Biochemist: The target is protease synthase and sporulation negative regulatory protein PAI 1, and the site is a patch of helices, loops and strands mixing hydrophobic and charged side chains.

The target sequence: MSAPLSIGYDRHNRYRNFNRNRLPSLTRSWLQDQIMSFTIRPVNPEDCETILSLIRELAVYEKMLDEVVATPEMIRESLFGDRPDAECLLAEVDGDCVGFALYFFNYSTFLGRQGLYLEDLFVQPEFRKQGIGKALFKKVAEVAVERNCGRMEWSVLDWNEPSIEFYKSMGAEAMEEWTVYRLTGERLKSINKIDSV

The starting binder, a nanobody numbered sequentially along its chain: QVQLVESGGGLVQAGGSLRLSCTASGYSFAFDAMAWYRQAPGKERELVAAITGSRLIDYADSVKGRFTISRDNTKNTVSLQMDSLKPEDTAVYYCNAEIFSIFTDDELSFWGQGTQVTVSS

Predicted structure:
Amino acid sequence: MSAPLSIGYDRHNRYRNFNRNRLPSLTRSWLQDQIMSFTIRPVNPEDCETILSLIRELAVYEKMLDEVVATPEMIRESLFGDRPDAECLLAEVDGDCVGFALYFFNYSTFLGRQGLYLEDLFVQPEFRKQGIGKALFKKVAEVAVERNCGRMEWSVLDWNEPSIEFYKSMGAEAMEEWTVYRLTGERLKSINKIDSV
Amino acid sequence: QVQLVESGGGLVQAGGSLRLSCTASGYSFAFDAMAWYRQAPGKERELVAAITGSRLIDYADSVKGRFTISRDNTKNTVSLQMDSLKPEDTAVYYCNAEIFSIFTDDELSFWGQGTQVTVSS
Repeated sequence: MSAPLSIGYDRHNRYRNFNRNRLPSLTRSWLQDQIMSFTIRPVNPEDCETILSLIRELAVYEKMLDEVVATPEMIRESLFGDRPDAECLLAEVDGDCVGFALYFFNYSTFLGRQGLYLEDLFVQPEFRKQGIGKALFKKVAEVAVERNCGRMEWSVLDWNEPSIEFYKSMGAEAMEEWTVYRLTGERLKSINKIDSV
Repeated sequence: QVQLVESGGGLVQAGGSLRLSCTASGYSFAFDAMAWYRQAPGKERELVAAITGSRLIDYADSVKGRFTISRDNTKNTVSLQMDSLKPEDTAVYYCNAEIFSIFTDDELSFWGQGTQVTVSS
């Protein structure tokens, strides 16, 4: 897939349909005053409350905070139990966790081997534009390579053009012929009672 | 598709108060940052107050202690409570909302049409 040539989001063409007032983005300017050192590390069991706090921050961003039912105990079991369901990386600045990436492994029958699915990648807005999100993404890709995964997959919201442009710049392709279907809650729990009519 | 609509401007005497409100439509999620800017005649547009999704708050020195920014992420609304208004606060006030790239320096920036605030002596 080729990106539209309306790449007017470069620094010389940022005043397109979104900024018809011909005004520069002043928010970007004032947020770029600091370059901060950061590290990325795997999570450990002491991180469960921190992970939940970051998940809650992501949920506020997505207006889904009331849907977060996870507890520290659930996170501990799912990430550190006998059969972990997922893995997680944390980004730190001055000892504070400011972002995370959570991923799990799936399977491709055509490739005959596992893939990596990136479920969440989040950086607190105050710490963006400092390379943290890119570093988290690349570290997850390194995990995929180390585990001999045949592919790395994720979803992105359609309006998120800057992230889509980044993904395409890394060589990713949109899977436009596939649609995600989801079955949840009582419908999933009672599937044996759903008969065709 | 994203539209920001300001309200609450008007004429007020010095020492008075106004509350500006801005509501975004056409975007289902919270913005990474929302802000108020102002522009007086013959002046450049300047930041008044900004707030991020992590509730970081920043104010221009000229309004600290007098203005308060707040947001309601569930309604994509940002408000500016302006107390102890002075004639030099007279300007068109603009609402701004931004979505930051997690990976790059890019952002999507959206602006309202502005609302006039006039403070008389």

Structural biologist: All structures and binding effects here are predictions, not measurements. Each mutant is compared with the template, the best design so far.

Biochemist: Should Phe29 to Tyr, in CDR1, be considered a downgrade?

Structural biologist: No, it is predicted to be a lateral move. Phe29 rests against the target's Glu62, Leu157 and Trp159. Tyrosine keeps these and adds Tyr61 as the pose shifts, but its hydroxyl brings no evident benefit. The template stays.

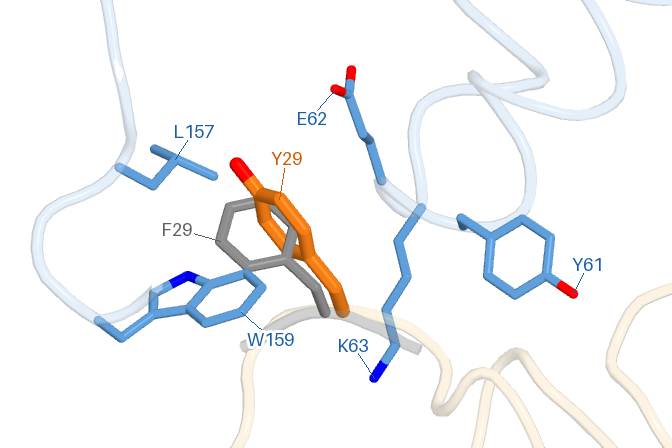
Phe29 to Tyr, with the old side chain gray, the new one orange, and target residues including Tyr61 and Trp159 blue. Here and below, any dashes link polar atoms that lie close in one sampled model; the text goes by what most predictions agree on, which may be fewer bonds.

Biochemist: For tighter binding, is Ser54 to Ala with Phe100 to Pro worth synthesizing?

Structural biologist: No, it is predicted to bind far worse. Ser54 in CDR2 hydrogen-bonds to the target's Glu126, while Phe100 in CDR3 lies against its Leu31, Pro125, Arg128 and Lys129. The mutant has no reliable pose. Losing the hydroxyl or constraining the loop with proline could each be responsible.

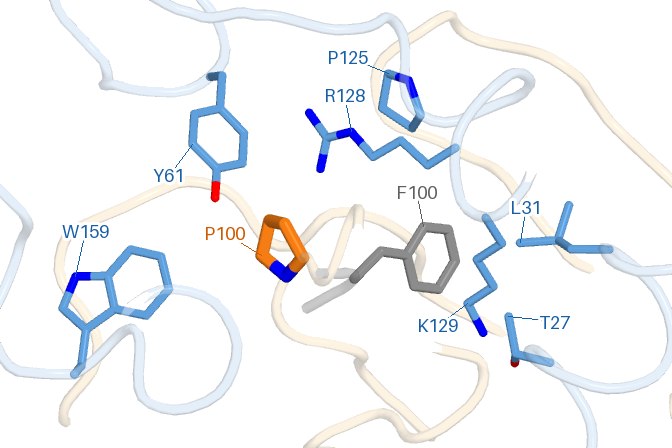
Phe100 to Pro, laid onto the template's pose, near the target's Leu31, Pro125 and Arg128.

Biochemist: How would Ser54 to His with Ser101 to Leu fare?

Structural biologist: Likely worse than the template, and its placement is uncertain. Histidine may not reproduce serine's bond to the target's Glu126. Ser101 in CDR3 only grazes the target's Arg128 and Pro162, but leucine might crowd the loop. I can't separate the two.

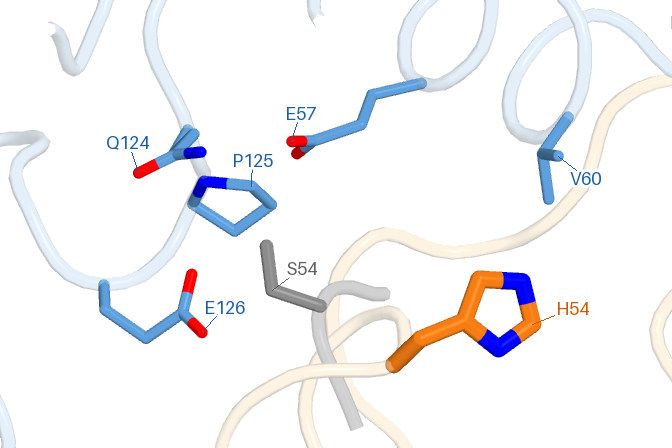
Ser54 to His, laid onto the template's pose, near the target's Pro125 and Glu126.

Biochemist: Does Phe100 to Lys push affinity up or down?

Structural biologist: Down, in the prediction, with no dependable pose. Lysine puts a positive charge where the ring meets the target's Arg128 and Lys129, so repulsion is a plausible cause.

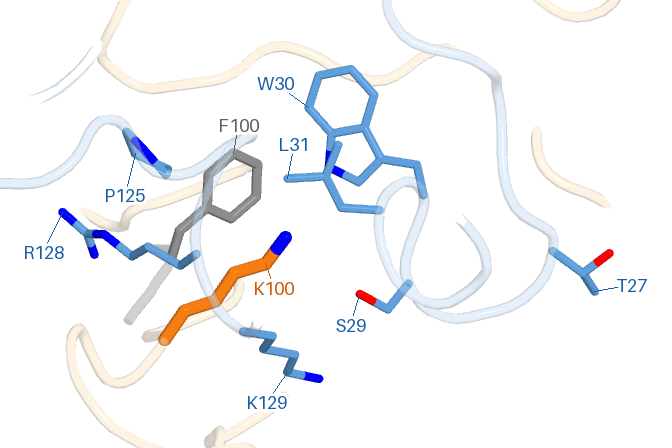
Phe100 to Lys near the target's Leu31, Arg128 and Lys129.

Biochemist: If I change Ser101 to Asp, does binding go down?

Structural biologist: Yes, predicted binding drops, and the pose becomes uncertain. An acid near the target's Arg128 might seem attractive, and serine's faint contacts don't explain the loss. Perhaps the loop needs a small, neutral residue here.

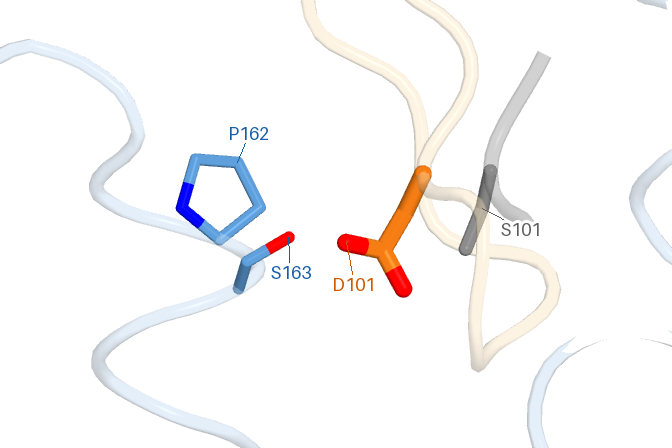
Ser101 to Asp near the target's Pro162 and Ser163.

Biochemist: Is Tyr27 to His, in CDR1, enhancing, neutral or detrimental?

Structural biologist: Neutral, as modelled. Tyrosine leans on the target's Trp159, whereas histidine only brushes its Lys63. The pose shifts, and the binder's Thr52 loses its hydrogen bond to the target's Glu126. Neither lost contact seems essential, and the template stays.

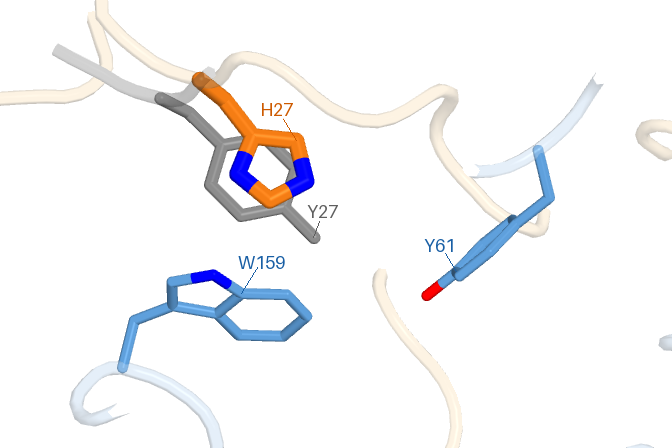
Tyr27 to His near the target's Tyr61 and Trp159.

Biochemist: Would Phe29 to Ile be a downgrade?

Structural biologist: No, the prediction is essentially level. In a shifted pose, isoleucine keeps the target's Glu62 and Trp159 and trades Leu157 for Tyr61. An aromatic ring appears unnecessary here. We keep the template.

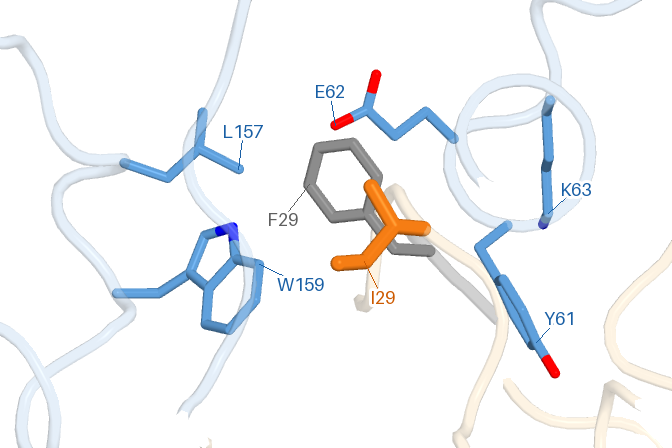
Phe29 to Ile near the target's Tyr61, Glu62 and Trp159.

Biochemist: Is Asn96 to Gly with Phe100 to Leu worth making?

Structural biologist: No, expected binding is far worse, with no trustworthy pose. Asn96, at the base of CDR3, has no lasting target contact, though glycine could loosen the loop. Leucine replaces the ring beside the target's Leu31 and Pro125. This mutant alone can't assign the blame.

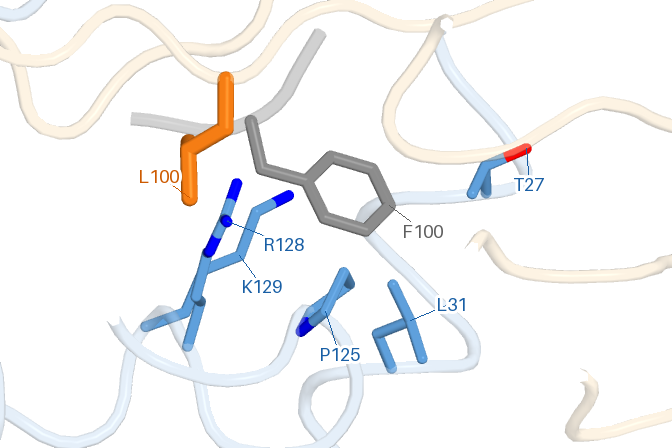
Phe100 to Leu, laid onto the template's pose, near the target's Leu31, Pro125 and Arg128.

Biochemist: Were the binder to carry Phe29 to Trp, how would it do?

Structural biologist: Likely worse, and it cannot be placed reliably. Since tyrosine and isoleucine are tolerated, I suspect the larger indole fits poorly among the target's Glu62, Leu157 and Trp159.

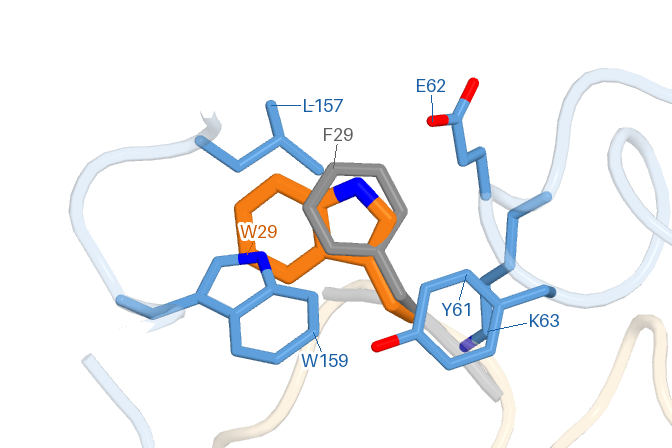
Phe29 to Trp near the target's Glu62, Leu157 and Trp159.

Biochemist: Which way does Gly53 to Asp, in CDR2, move affinity?

Structural biologist: Down, by prediction, leaving the pose unsettled. Gly53 has no persistent target contact, so contacts offer no explanation. The loop may need glycine's flexibility, or the acid may sit too near the target's Glu126.

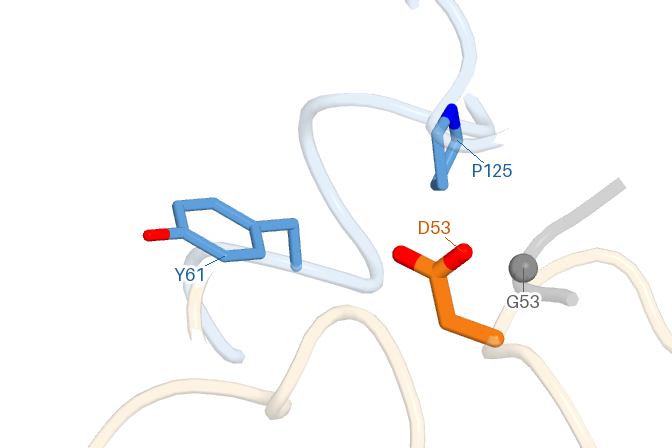
Gly53 to Asp near the target's Tyr61 and Pro125.

Biochemist: If I combine Tyr27 to Ile with Glu98 to Arg, does binding fall?

Structural biologist: No, computed binding holds steady. Isoleucine gives up the target's Trp159 and merely skims Lys63. In CDR3, Glu98 hardly reaches the target's Thr27, and arginine is similarly distant from Ser25 and Leu26. As the pose shifts, Phe29 loses the target's Leu157 and Phe100 its Lys129. Both edited positions look peripheral in this template, which stays.

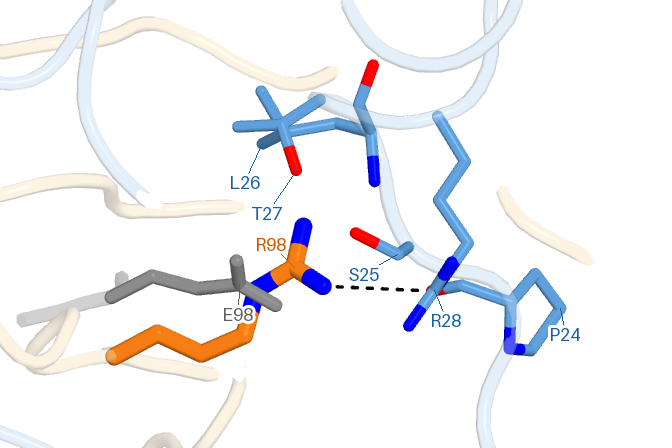
Glu98 to Arg near the target's Ser25, Leu26 and Thr27.

Biochemist: How would you classify Glu107 to Gln with Leu108 to Val, both in CDR3?

Structural biologist: Detrimental, as predicted, with no clear pose. Glu107 forms salt bridges with the target's Arg14 and Lys129, which neutral glutamine cannot do. Leu108 covers the target's Pro162, and valine may fall short of it. Either could matter.

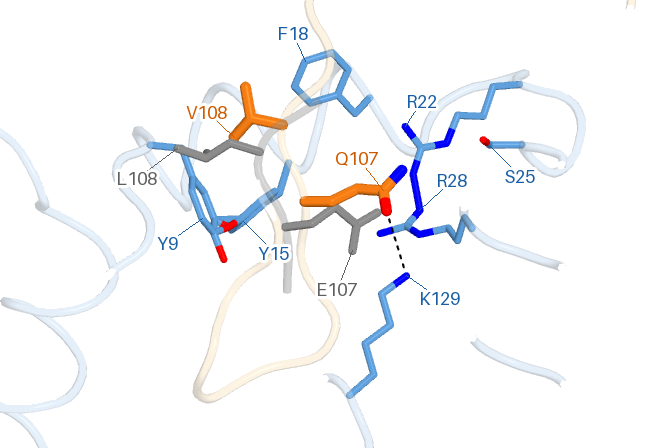
Glu107 to Gln and Leu108 to Val near the target's Arg28 and Lys129.

Biochemist: Is Ile102 to Pro with Thr104 to Ile a downgrade?

Structural biologist: Yes, a large predicted downgrade, without a credible pose. Ile102 nestles against the target's Val123 and Arg128, while Thr104 only grazes its Lys129. They flank the binder's Phe103, which sits among the target's Leu121, Phe137, Phe166 and Tyr167, so the pair may distort this part of CDR3.

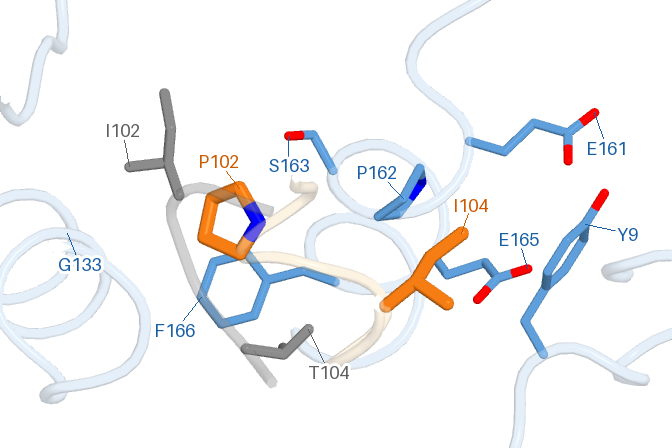
Ile102 to Pro and Thr104 to Ile, laid onto the template's pose, near the target's Pro162 and Phe166.

Biochemist: Is Phe100 to Leu worth synthesizing on its own?

Structural biologist: Yes, it is predicted to bind better, and it becomes the template. The ring's packing gives way to a backbone hydrogen bond with the target's Arg128 in a shifted pose. Perhaps the smaller hydrophobic side chain lets the main chain approach. The earlier paired loss therefore points to Asn96 to Gly, alone or in combination.

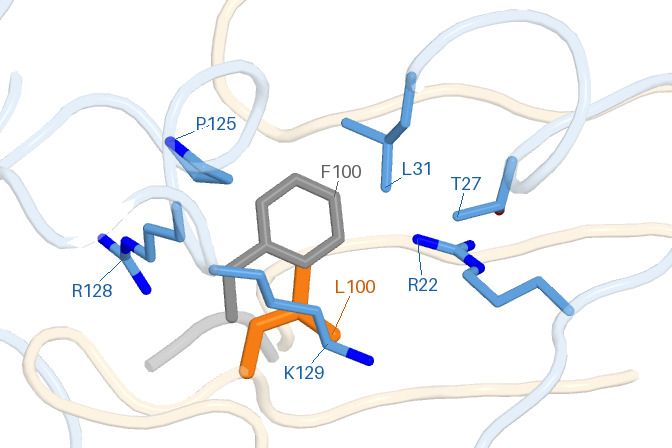
Phe100 to Leu near the target's Pro125, Arg128 and Lys129.

Biochemist: How would Phe29 to Gly with Ala30 to Val fare against this template?

Structural biologist: Likely better, and both CDR1 edits carry forward. Glycine sheds the ring's packing, only brushing the target's Lys63 and Trp159. Ala30 touches and backbone-bonds to the target's Tyr61; valine lacks that bond here but contacts both Tyr61 and Lys63. The pose shifts, bringing the binder's Arg45 onto the target's Leu26 and Leu100 onto its Pro125, while Thr52 loses its bond to Glu126. The binder may seat better overall, but neither edit earns separate credit.

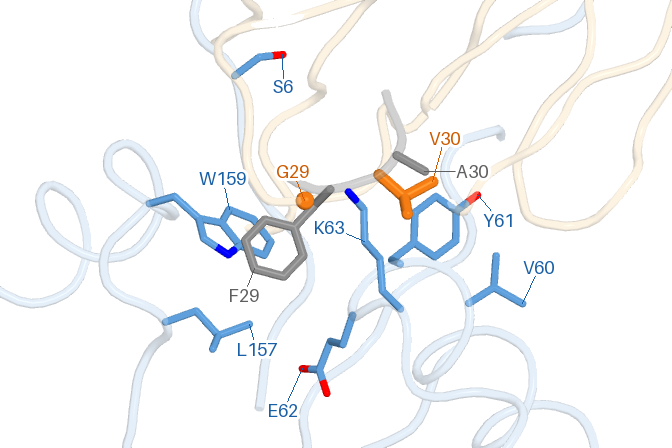
Phe29 to Gly and Ala30 to Val near the target's Tyr61, Lys63 and Trp159.

Biochemist: Does Ala50 to Met, in CDR2, raise or lower affinity?

Structural biologist: Neither, the prediction suggests. Both side chains rest on the target's Trp30. The pose shifts, but methionine's extra length finds no new partner, so the template keeps alanine.

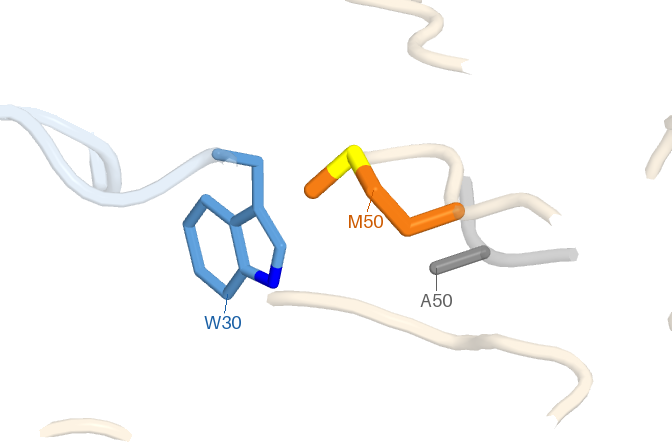
Ala50 to Met beside the target's Trp30.

Biochemist: If I introduce Asp32 to Phe with Ser101 to Asn, does binding go down?

Structural biologist: Yes, predicted binding drops sharply, and no reliable pose remains. Asp32 in CDR1 touches the target's Pro125 and forms a salt bridge with Arg128, impossible for phenylalanine. Ser101 only skims the target's Arg128 and Lys129, yet changing it to Asp also hurts, so both edits are suspects.

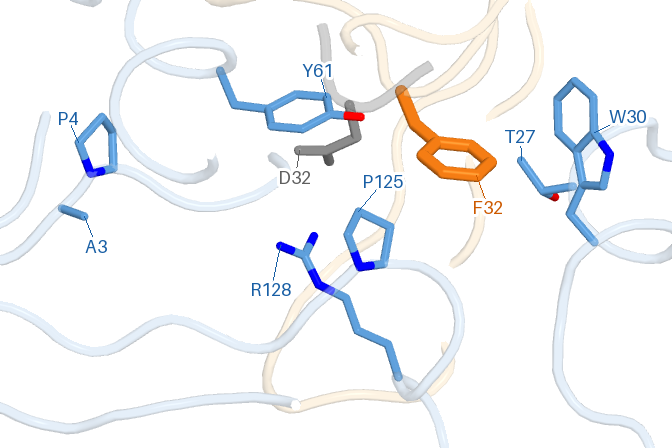
Asp32 to Phe near the target's Pro125 and Arg128.

Biochemist: Is Thr52 to Val, in CDR2, enhancing, neutral or detrimental?

Structural biologist: Enhancing, as modelled, so it joins the template. Threonine, no longer bonded to the target's Glu126, lies against its Trp30. Valine swaps the hydroxyl for a methyl and reaches Pro125 too, probably suiting this nonpolar surface better. With the shifted pose, the binder's Ser54 and Arg55 gain backbone hydrogen bonds to Glu126, and Tyr37 bonds to the backbone of the target's Leu26. The binder's Ser28, Ala33 and Arg45 lose contacts with Lys63, Trp30 and Leu26, respectively.

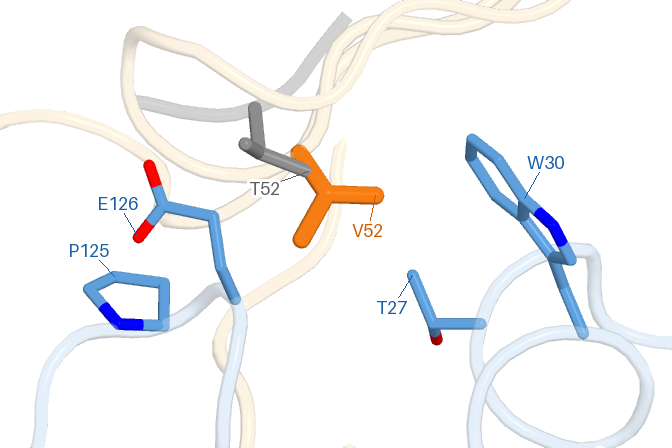
Thr52 to Val, with the old binder laid onto the new pose, near the target's Trp30, Pro125 and Glu126.

Biochemist: Which design comes out best overall?

Structural biologist: The one carrying Phe29 to Gly, Ala30 to Val, Thr52 to Val and Phe100 to Leu. It is predicted to bind far better than the start, with a confidently modelled interface.

Its sequence: QVQLVESGGGLVQAGGSLRLSCTASGYSGVFDAMAWYRQAPGKERELVAAIVGSRLIDYADSVKGRFTISRDNTKNTVSLQMDSLKPEDTAVYYCNAEILSIFTDDELSFWGQGTQVTVSS

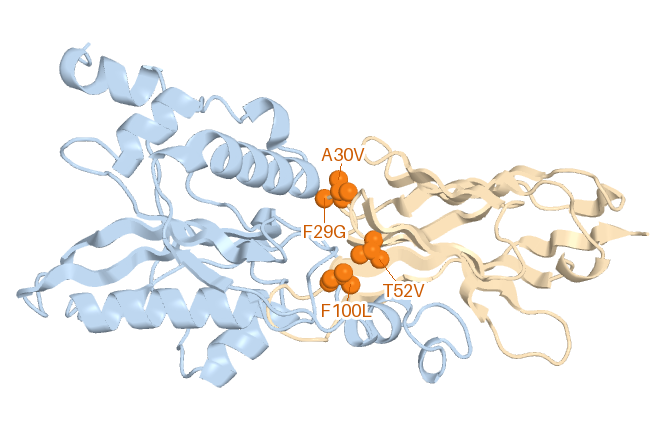
The final complex, with the target pale blue, the binder pale orange and side chains that differ from the start as orange spheres.

Biochemist: So what does this target want from a binder?

Structural biologist: The predictions favor hydrophobic CDR3 side chains: Phe103 in the target's aromatic-rich pocket, Ile102 against its Val123 and Leu108 on its Pro162. Position 100 does best with leucine, whose backbone bonds to the target's Arg128. Compact nonpolar residues suit the other loops, with Val30, accompanied by Gly29, against the target's Tyr61, and Ala50 and Val52 against its Trp30. Framework Tyr37 and Leu47 cover the target's Leu26.

The modelled interface also pairs charges: the binder's Asp32 with Arg128, Glu107 with Arg28 and Lys129, and Arg55 with Glu57 and Glu126. These, like Phe103, are never edited alone, so their importance is inferred.

The predictions argue against lysine at binder position 100, tryptophan at 29, and aspartate at 53 or 101. From paired edits, they also caution against proline in CDR3, glycine at 96, and removing the acids at 32 or 107.